# Fitting a minibinder to a ribbon-helix-helix protein

How do you grip a surface where exposed strand backbone, charged arginines and oily side chains lie side by side? A binder has to cover the nonpolar patches while replacing the hydrogen bonds that polar groups would otherwise make with water. That was the problem posed by our target, a ribbon-helix-helix domain-containing protein from Pseudomonadota.

Target sequence: MCKLFIGANPALWQSVTRSMRIDGVVTSVRLESFFWYALEDIAARDRLTLSQLIGRLYNESLQAGHDLDNFASFLRVCCGRYLALQLDGSIPTDKDTAIASLDADSVLAREERRYAGSKVRHFGLAARH

The starting design was a helical minibinder of 76 residues: GLSPEELEELRSLIEKAKDAAEAGDLESFEKYNNEIHEKFSPKEYEPYFDALMAVEDEYMEKKQNEIFGGAYLRSQ

Predicted starting complex, target first:
Amino acid sequence: MCKLFIGANPALWQSVTRSMRIDGVVTSVRLESFFWYALEDIAARDRLTLSQLIGRLYNESLQAGHDLDNFASFLRVCCGRYLALQLDGSIPTDKDTAIASLDADSVLAREERRYAGSKVRHFGLAARH
Amino acid sequence: GLSPEELEELRSLIEKAKDAAEAGDLESFEKYNNEIHEKFSPKEYEPYFDALMAVEDEYMEKKQNEIFGGAYLRSQ
Repeated sequence: MCKLFIGANPALWQSVTRSMRIDGVVTSVRLESFFWYALEDIAARDRLTLSQLIGRLYNESLQAGHDLDNFASFLRVCCGRYLALQLDGSIPTDKDTAIASLDADSVLAREERRYAGSKVRHFGLAARH
Repeated sequence: GLSPEELEELRSLIEKAKDAAEAGDLESFEKYNNEIHEKFSPKEYEPYFDALMAVEDEYMEKKQNEIFGGAYLRSQ
């Protein structure tokens, strides 16, 4: 067993519920602290507040027909994808490059090829290593 | 609808969460904030939303500073 996982700061997985207003409606979202920090990092790249980012993701998910009853799960997956896409180079690690400036169709197509018929070890482990 | 007793409980929990966050007592804040969200829906606490959000934001900033020494993840 690798101590890397067991020895992580326990504060990272403390569940935190935060209140926010989305489209005029007060709501709450419960995520582990690790994911809150990742969402803040994503928001900062695009010069958004956390509420602005989450509101945009909520509205885009609604328009795309995602099941909003799983919104916390959607946010966690967004965080995981953010990290994985940085690892494979699709999102530059340079924090000055806004995520909204990227060619989303190209990134999505590359990501889909990596998941087609693949095992879990495809998260950014291609030729970049 | 909240009863007068429920309104006083909500107000008291928010004040306790605020005091804990200001004091840097992150563990107590977590306890009070969890209790607020367990007992009251967003519709019920909406009149206090601005106060609650402000306290939650203060907590997250202090917790990040405690874990990462201030914006460490963002600057890396």

Nothing was measured at the bench: every structure and outcome came from computation. Each variant was made from the running best, initially the starting design, and compared with it.

## The target's strands and their flanks

The first variant was Glu30→Arg/Ile67→Val. Glu30 had rested against the target's Gln14, and Ile67 against its Ala11 and Tyr37. Predicted binding was reduced. Arginine still reached Gln14, while valine only grazed the target's Asn9 and Ala11. Thinner packing may have been the cost, although the two edits could not be separated.

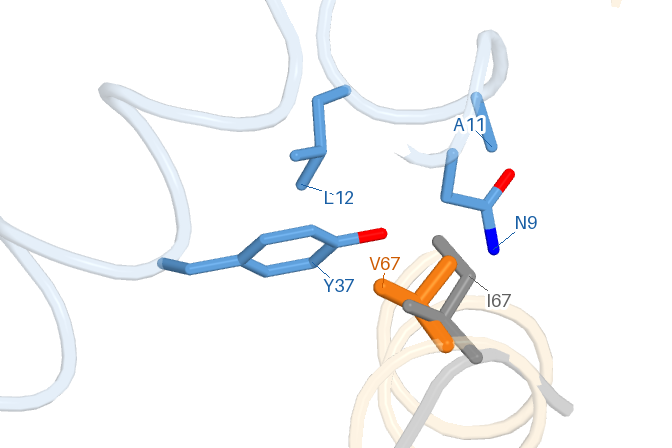
Ile67→Val, with the old side chain in gray, the new one in orange and the target's Asn9, Ala11, Leu12 and Tyr37 in blue. These views use one predicted model apiece and draw its polar contacts as dashes; the discussion ignores those that don't recur across predictions.

Glu56→Asp shortened a side chain that lay against the target's Arg18 and Ser19 and hydrogen-bonded to both the backbone and side chain of that serine. Computed binding went down sharply. The binder could no longer be placed reliably. Since the charge was unchanged, the likely problem was reach: aspartate is one methylene shorter.

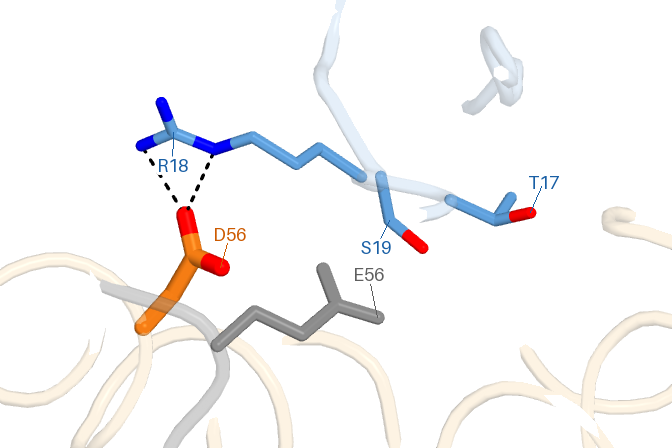
Glu56→Asp beside the target's Thr17, Arg18 and Ser19.

In Met53→Gln/Gly70→Ser, the methionine had only brushed the target's Ser19, and the glycine had no lasting contact. The pair was predicted to be beneficial and became the running best. Gln53 lightly met the target's Ser19, Met20 and Ser51, while Ser70 found no partner. Such faint contacts did not explain the gain or show which edit supplied it.

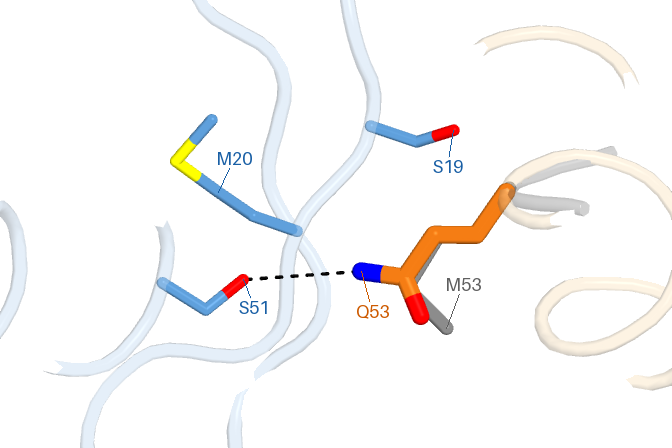
Met53→Gln near the target's Ser19, Met20 and Ser51.

Tyr45→Trp enlarged a ring in the binder's third helix that sat on the target's Ser19 and Val26. The edit was predicted to be neutral and was not kept. Tryptophan held both contacts and added the target's Thr27, suggesting that either aromatic ring covered this strand surface adequately.

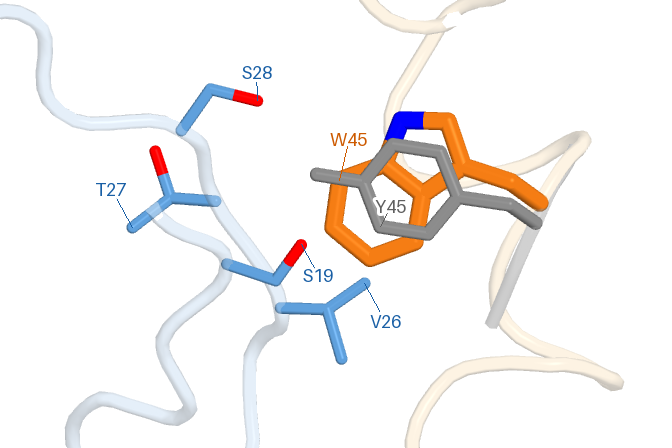
Tyr45→Trp with the target's Ser19, Val26, Thr27 and Ser28.

Glu56→Gln/Ile67→Val changed both the glutamate bonded to the target's Ser19 and the isoleucine lying on its Ala11, Leu12 and Tyr37. Together they were predicted to diminish binding. Glutamine bonded to the target's backbone at Thr17 and Ser19, but not to the serine side chain. Valine made only glancing contacts, and the binder's Met60 left the target's Val16. Either edit could have been responsible, and new bonds to Ser19 from the binder's His37 and Tyr45 apparently did not compensate.

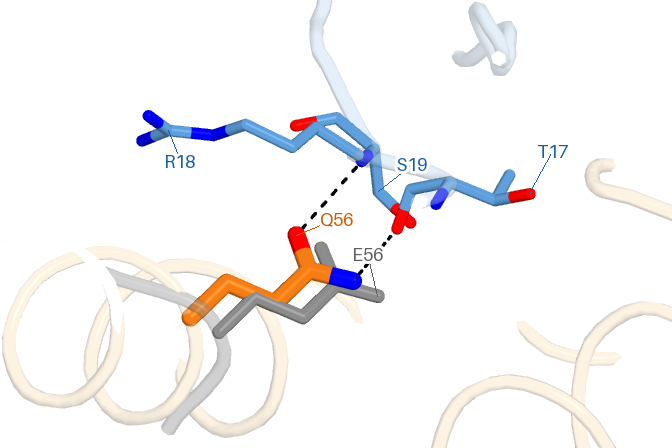
Glu56→Gln alongside the target's Thr17, Arg18 and Ser19.

Pro42→Asn replaced a third-helix proline nestled against the target's Val26 and Thr27. This was predicted to be severely damaging. Asparagine retained only Thr27, although the binder's Gln53 gained a bond to the backbone of the target's Ser19. Proline probably supplied both a nonpolar face for Val26 and local rigidity.

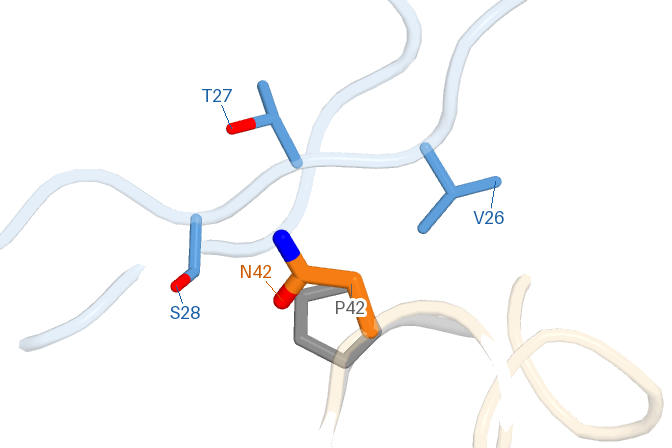
Pro42→Asn next to the target's Val26, Thr27 and Ser28.

## Along the binder's fourth helix

Gln53→Glu/Glu66→Lys altered two charges, one where glutamine skimmed the target's Ser19, Met20 and Ser51, and one with no steady partner. Predicted binding was essentially unchanged, and the running best stood. Glu53 hydrogen-bonded to Ser51, and the binder's Lys63 to the target's Ser33. Perhaps these bonds merely replaced equally good ones with water.

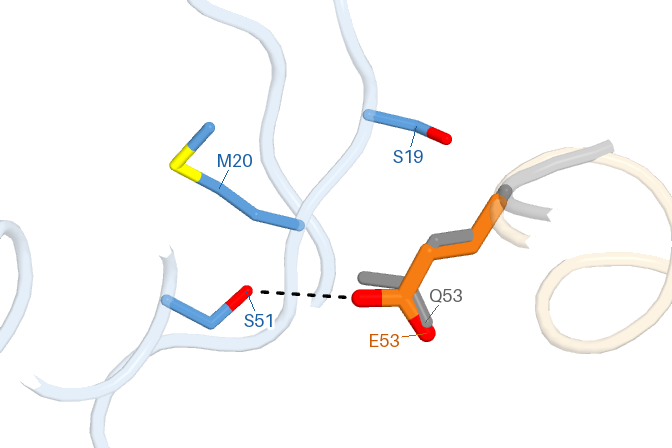
Gln53→Glu with the target's Ser19, Met20 and Ser51.

Lys63→Tyr put a ring where lysine had leaned on the target's Ala11. Computed binding went down. Tyrosine made no stable contact, and the binder's Met60 and Ile67 both came off the target's Tyr37. A flexible chain may have fitted this spot better than a rigid ring.

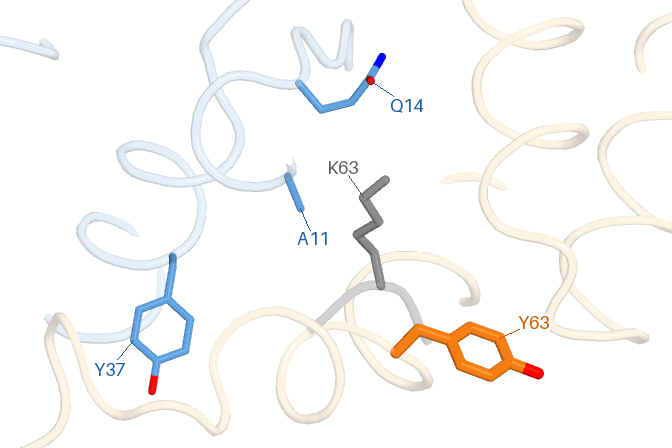
Lys63→Tyr near the target's Ala11, Gln14 and Tyr37.

Next came Gln64→Ile. The glutamine had lain against the target's Tyr37 and hydrogen-bonded to it through the binder's backbone. The edit was predicted to be tolerated, without a gain, and was set aside. Isoleucine kept the packing but lost the bond, which therefore seemed dispensable.

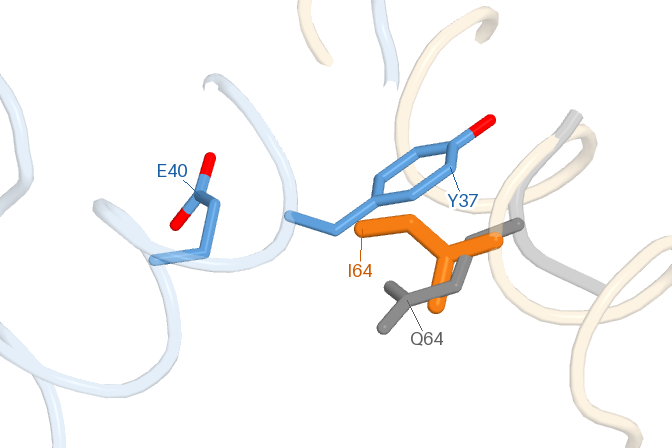
Gln64→Ile beside the target's Tyr37 and Glu40.

Leu52→Ala trimmed a residue that had only slight contact with the target's Ser19. Predicted binding was greatly reduced, and no dependable arrangement of the complex emerged. Interface contacts did not account for this. The leucine may have braced the binder's own fold.

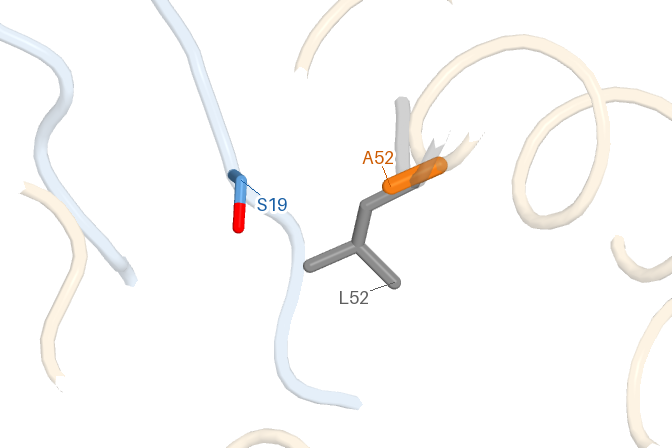
Leu52→Ala and the target's Ser19.

Met60→Asp/Ile67→Leu changed a methionine spanning the target's Val16, Arg18, Trp36 and Tyr37, along with the isoleucine on its Ala11, Leu12 and Tyr37. The combination was predicted to be strongly deleterious. The binder shifted, and Leu67 held only Tyr37. Asp60 formed a salt bridge with Arg18 but sat near the target's negatively charged Glu40. Repulsion and lost nonpolar cover were plausible causes, though neither edit was tested alone.

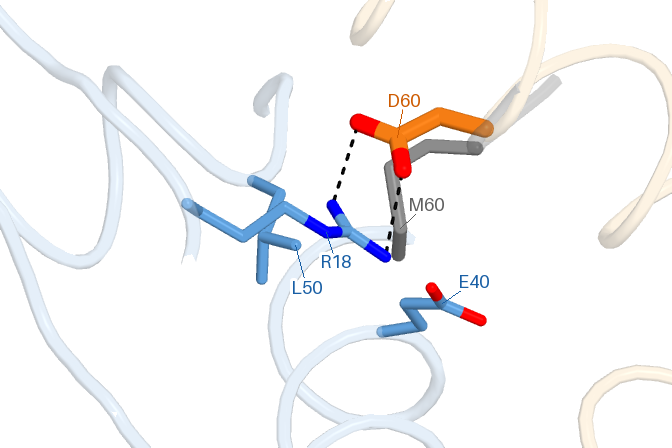
Met60→Asp, with the old binder laid onto the new pose, near the target's Arg18, Glu40 and Leu50.

Met60→Tyr/Lys63→Phe put rings in place of that same methionine and the lysine on the target's Ala11. This variant was predicted to diminish binding. Tyr60 met the target's Arg18, Trp36 and Glu40 and bonded to its backbone at Trp36 and Tyr37, while Phe63 touched its Ala11 and Ser33. However, position 60 lost the target's Val16, and the binder's Ile67 lost Tyr37. One or both rings may have been too stiff or bulky.

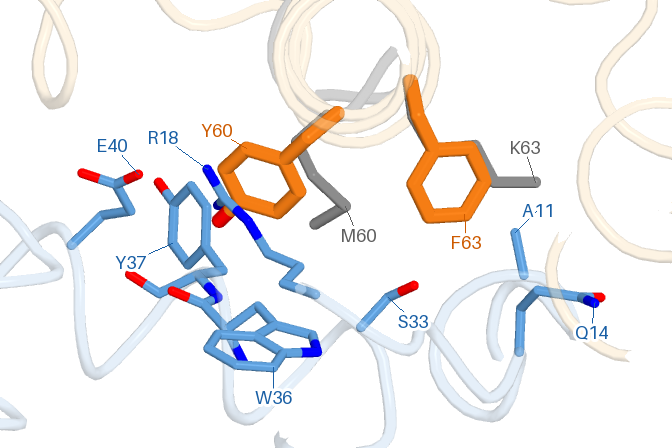
Met60→Tyr/Lys63→Phe among the target's Ala11, Gln14, Arg18, Ser33, Trp36, Tyr37 and Glu40.

Gln64→Leu returned to the glutamine that lay against, and bonded to, the target's Tyr37. Computed binding went up, making this the running best. Leucine stayed on Tyr37 without the hydrogen bond. The binder's Phe68 picked up the target's Leu12, even as the binder's Met60 and Ile67 left Tyr37. Because isoleucine had been neutral here, shape probably mattered as well as hydrophobicity: leucine branches farther from the backbone and sits more comfortably in a helix.

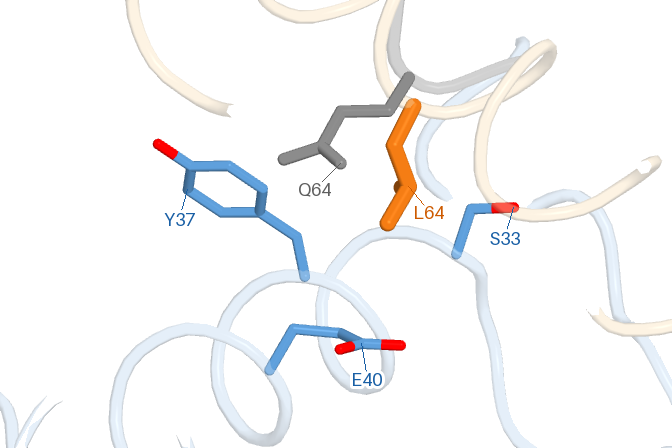
Gln64→Leu with the target's Ser33, Tyr37 and Glu40.

## The strand face and its surroundings

Phe49→Val removed a ring that covered the target's Ser19, Met20, Arg21 and Val26. The edit was predicted to be neutral and was not carried forward. Valine kept only Val26, while the binder's Gln53 gained a hydrogen bond to the target's Ser51. That bond may have offset the loss, or Val26 may have been the contact that counted.

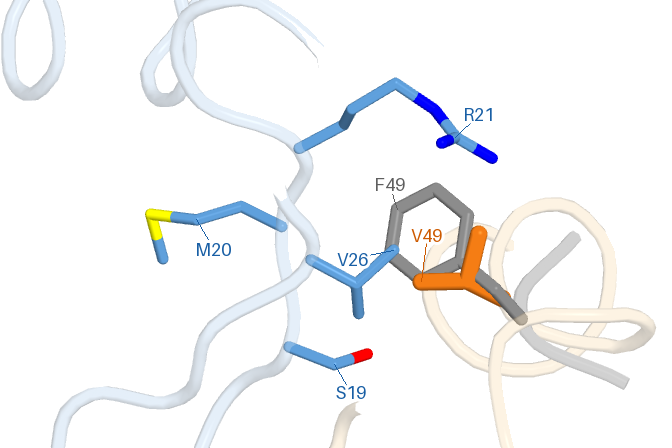
Phe49→Val beside the target's Ser19, Met20, Arg21 and Val26.

Ala51→Glu added a charge at a fourth-helix position with no persistent target contact. Predicted binding was about the same, so alanine stayed. The glutamate also made no contact, which probably explained the lack of effect.

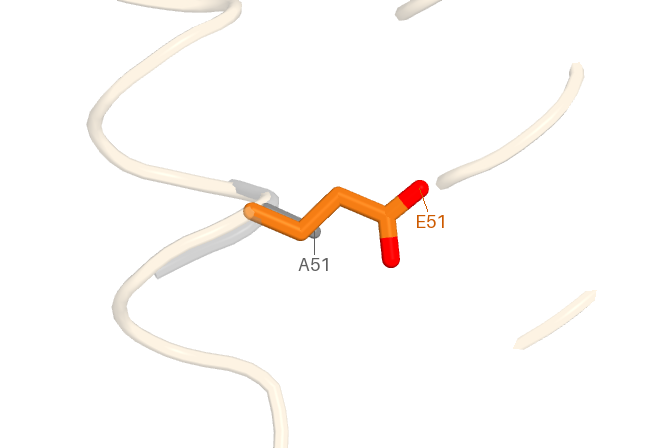
Ala51→Glu, with no target residue close enough to draw.

Asn34→Asp, in the binder's second helix, changed an amide that just reached the target's Arg30. It was predicted to boost binding and entered the running best. Aspartate formed a salt bridge with Arg30, and the binder's Tyr72 gained a hydrogen bond to the target's Glu40. With size almost unchanged, the complementary charge was the likely reason.

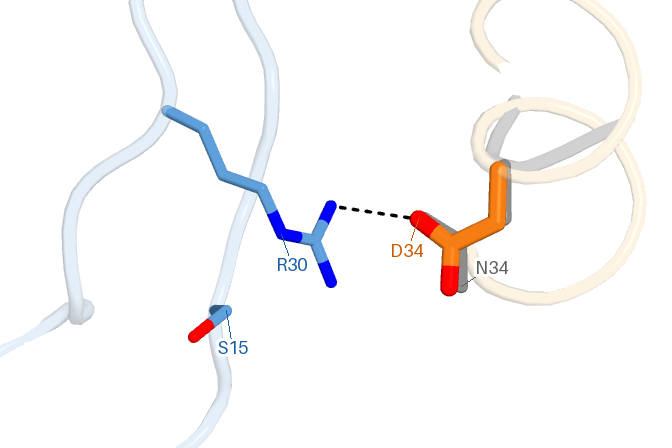
Asn34→Asp near the target's Ser15 and Arg30.

## The whole interface

The best design overall carried Asn34→Asp/Met53→Gln/Gln64→Leu/Gly70→Ser. Its predicted binding was greatly improved over the start, and its interface was modelled with confidence.

Final sequence: GLSPEELEELRSLIEKAKDAAEAGDLESFEKYNDEIHEKFSPKEYEPYFDALQAVEDEYMEKKLNEIFGSAYLRSQ

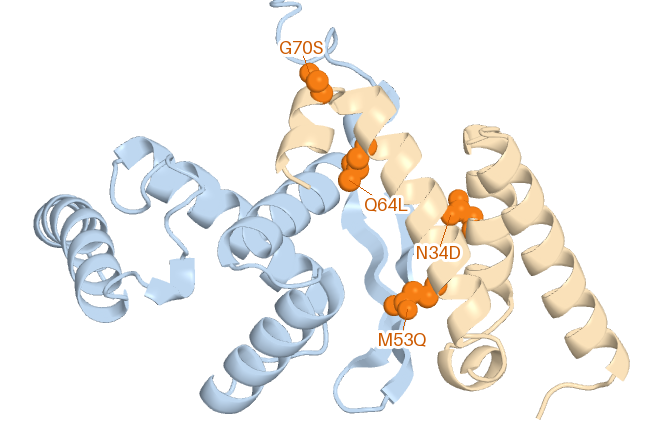
The whole final complex, with the target in pale blue, the binder in pale orange and side chains that differ from the start as orange spheres.

So what did this target want? Along its strands, the predictions favored a binder with a full-length glutamate at 56 for the target's Ser19, proline at 42 for its Val26 and Thr27, and aspartate at 34 for its Arg30. Toward its helical patch, they favored leucine at 64 against Tyr37 and lysine over tyrosine at 63. The binder's nonpolar Met60 and Ile67 looked worth keeping, as did its Gln53 and Ser70, although that evidence came only from paired edits.

Binder position 45 accepted either tyrosine or tryptophan, and 49 accepted a smaller nonpolar side chain. The predictions argued against shortening the binder's Glu56, trimming its Leu52 or swapping its Pro42 for asparagine and, less certainly, against an acid or a bulky ring at 60. Extra hydrogen bonds alone did not reliably improve predicted binding, whereas reach, shape and a well-placed charge appeared to matter more.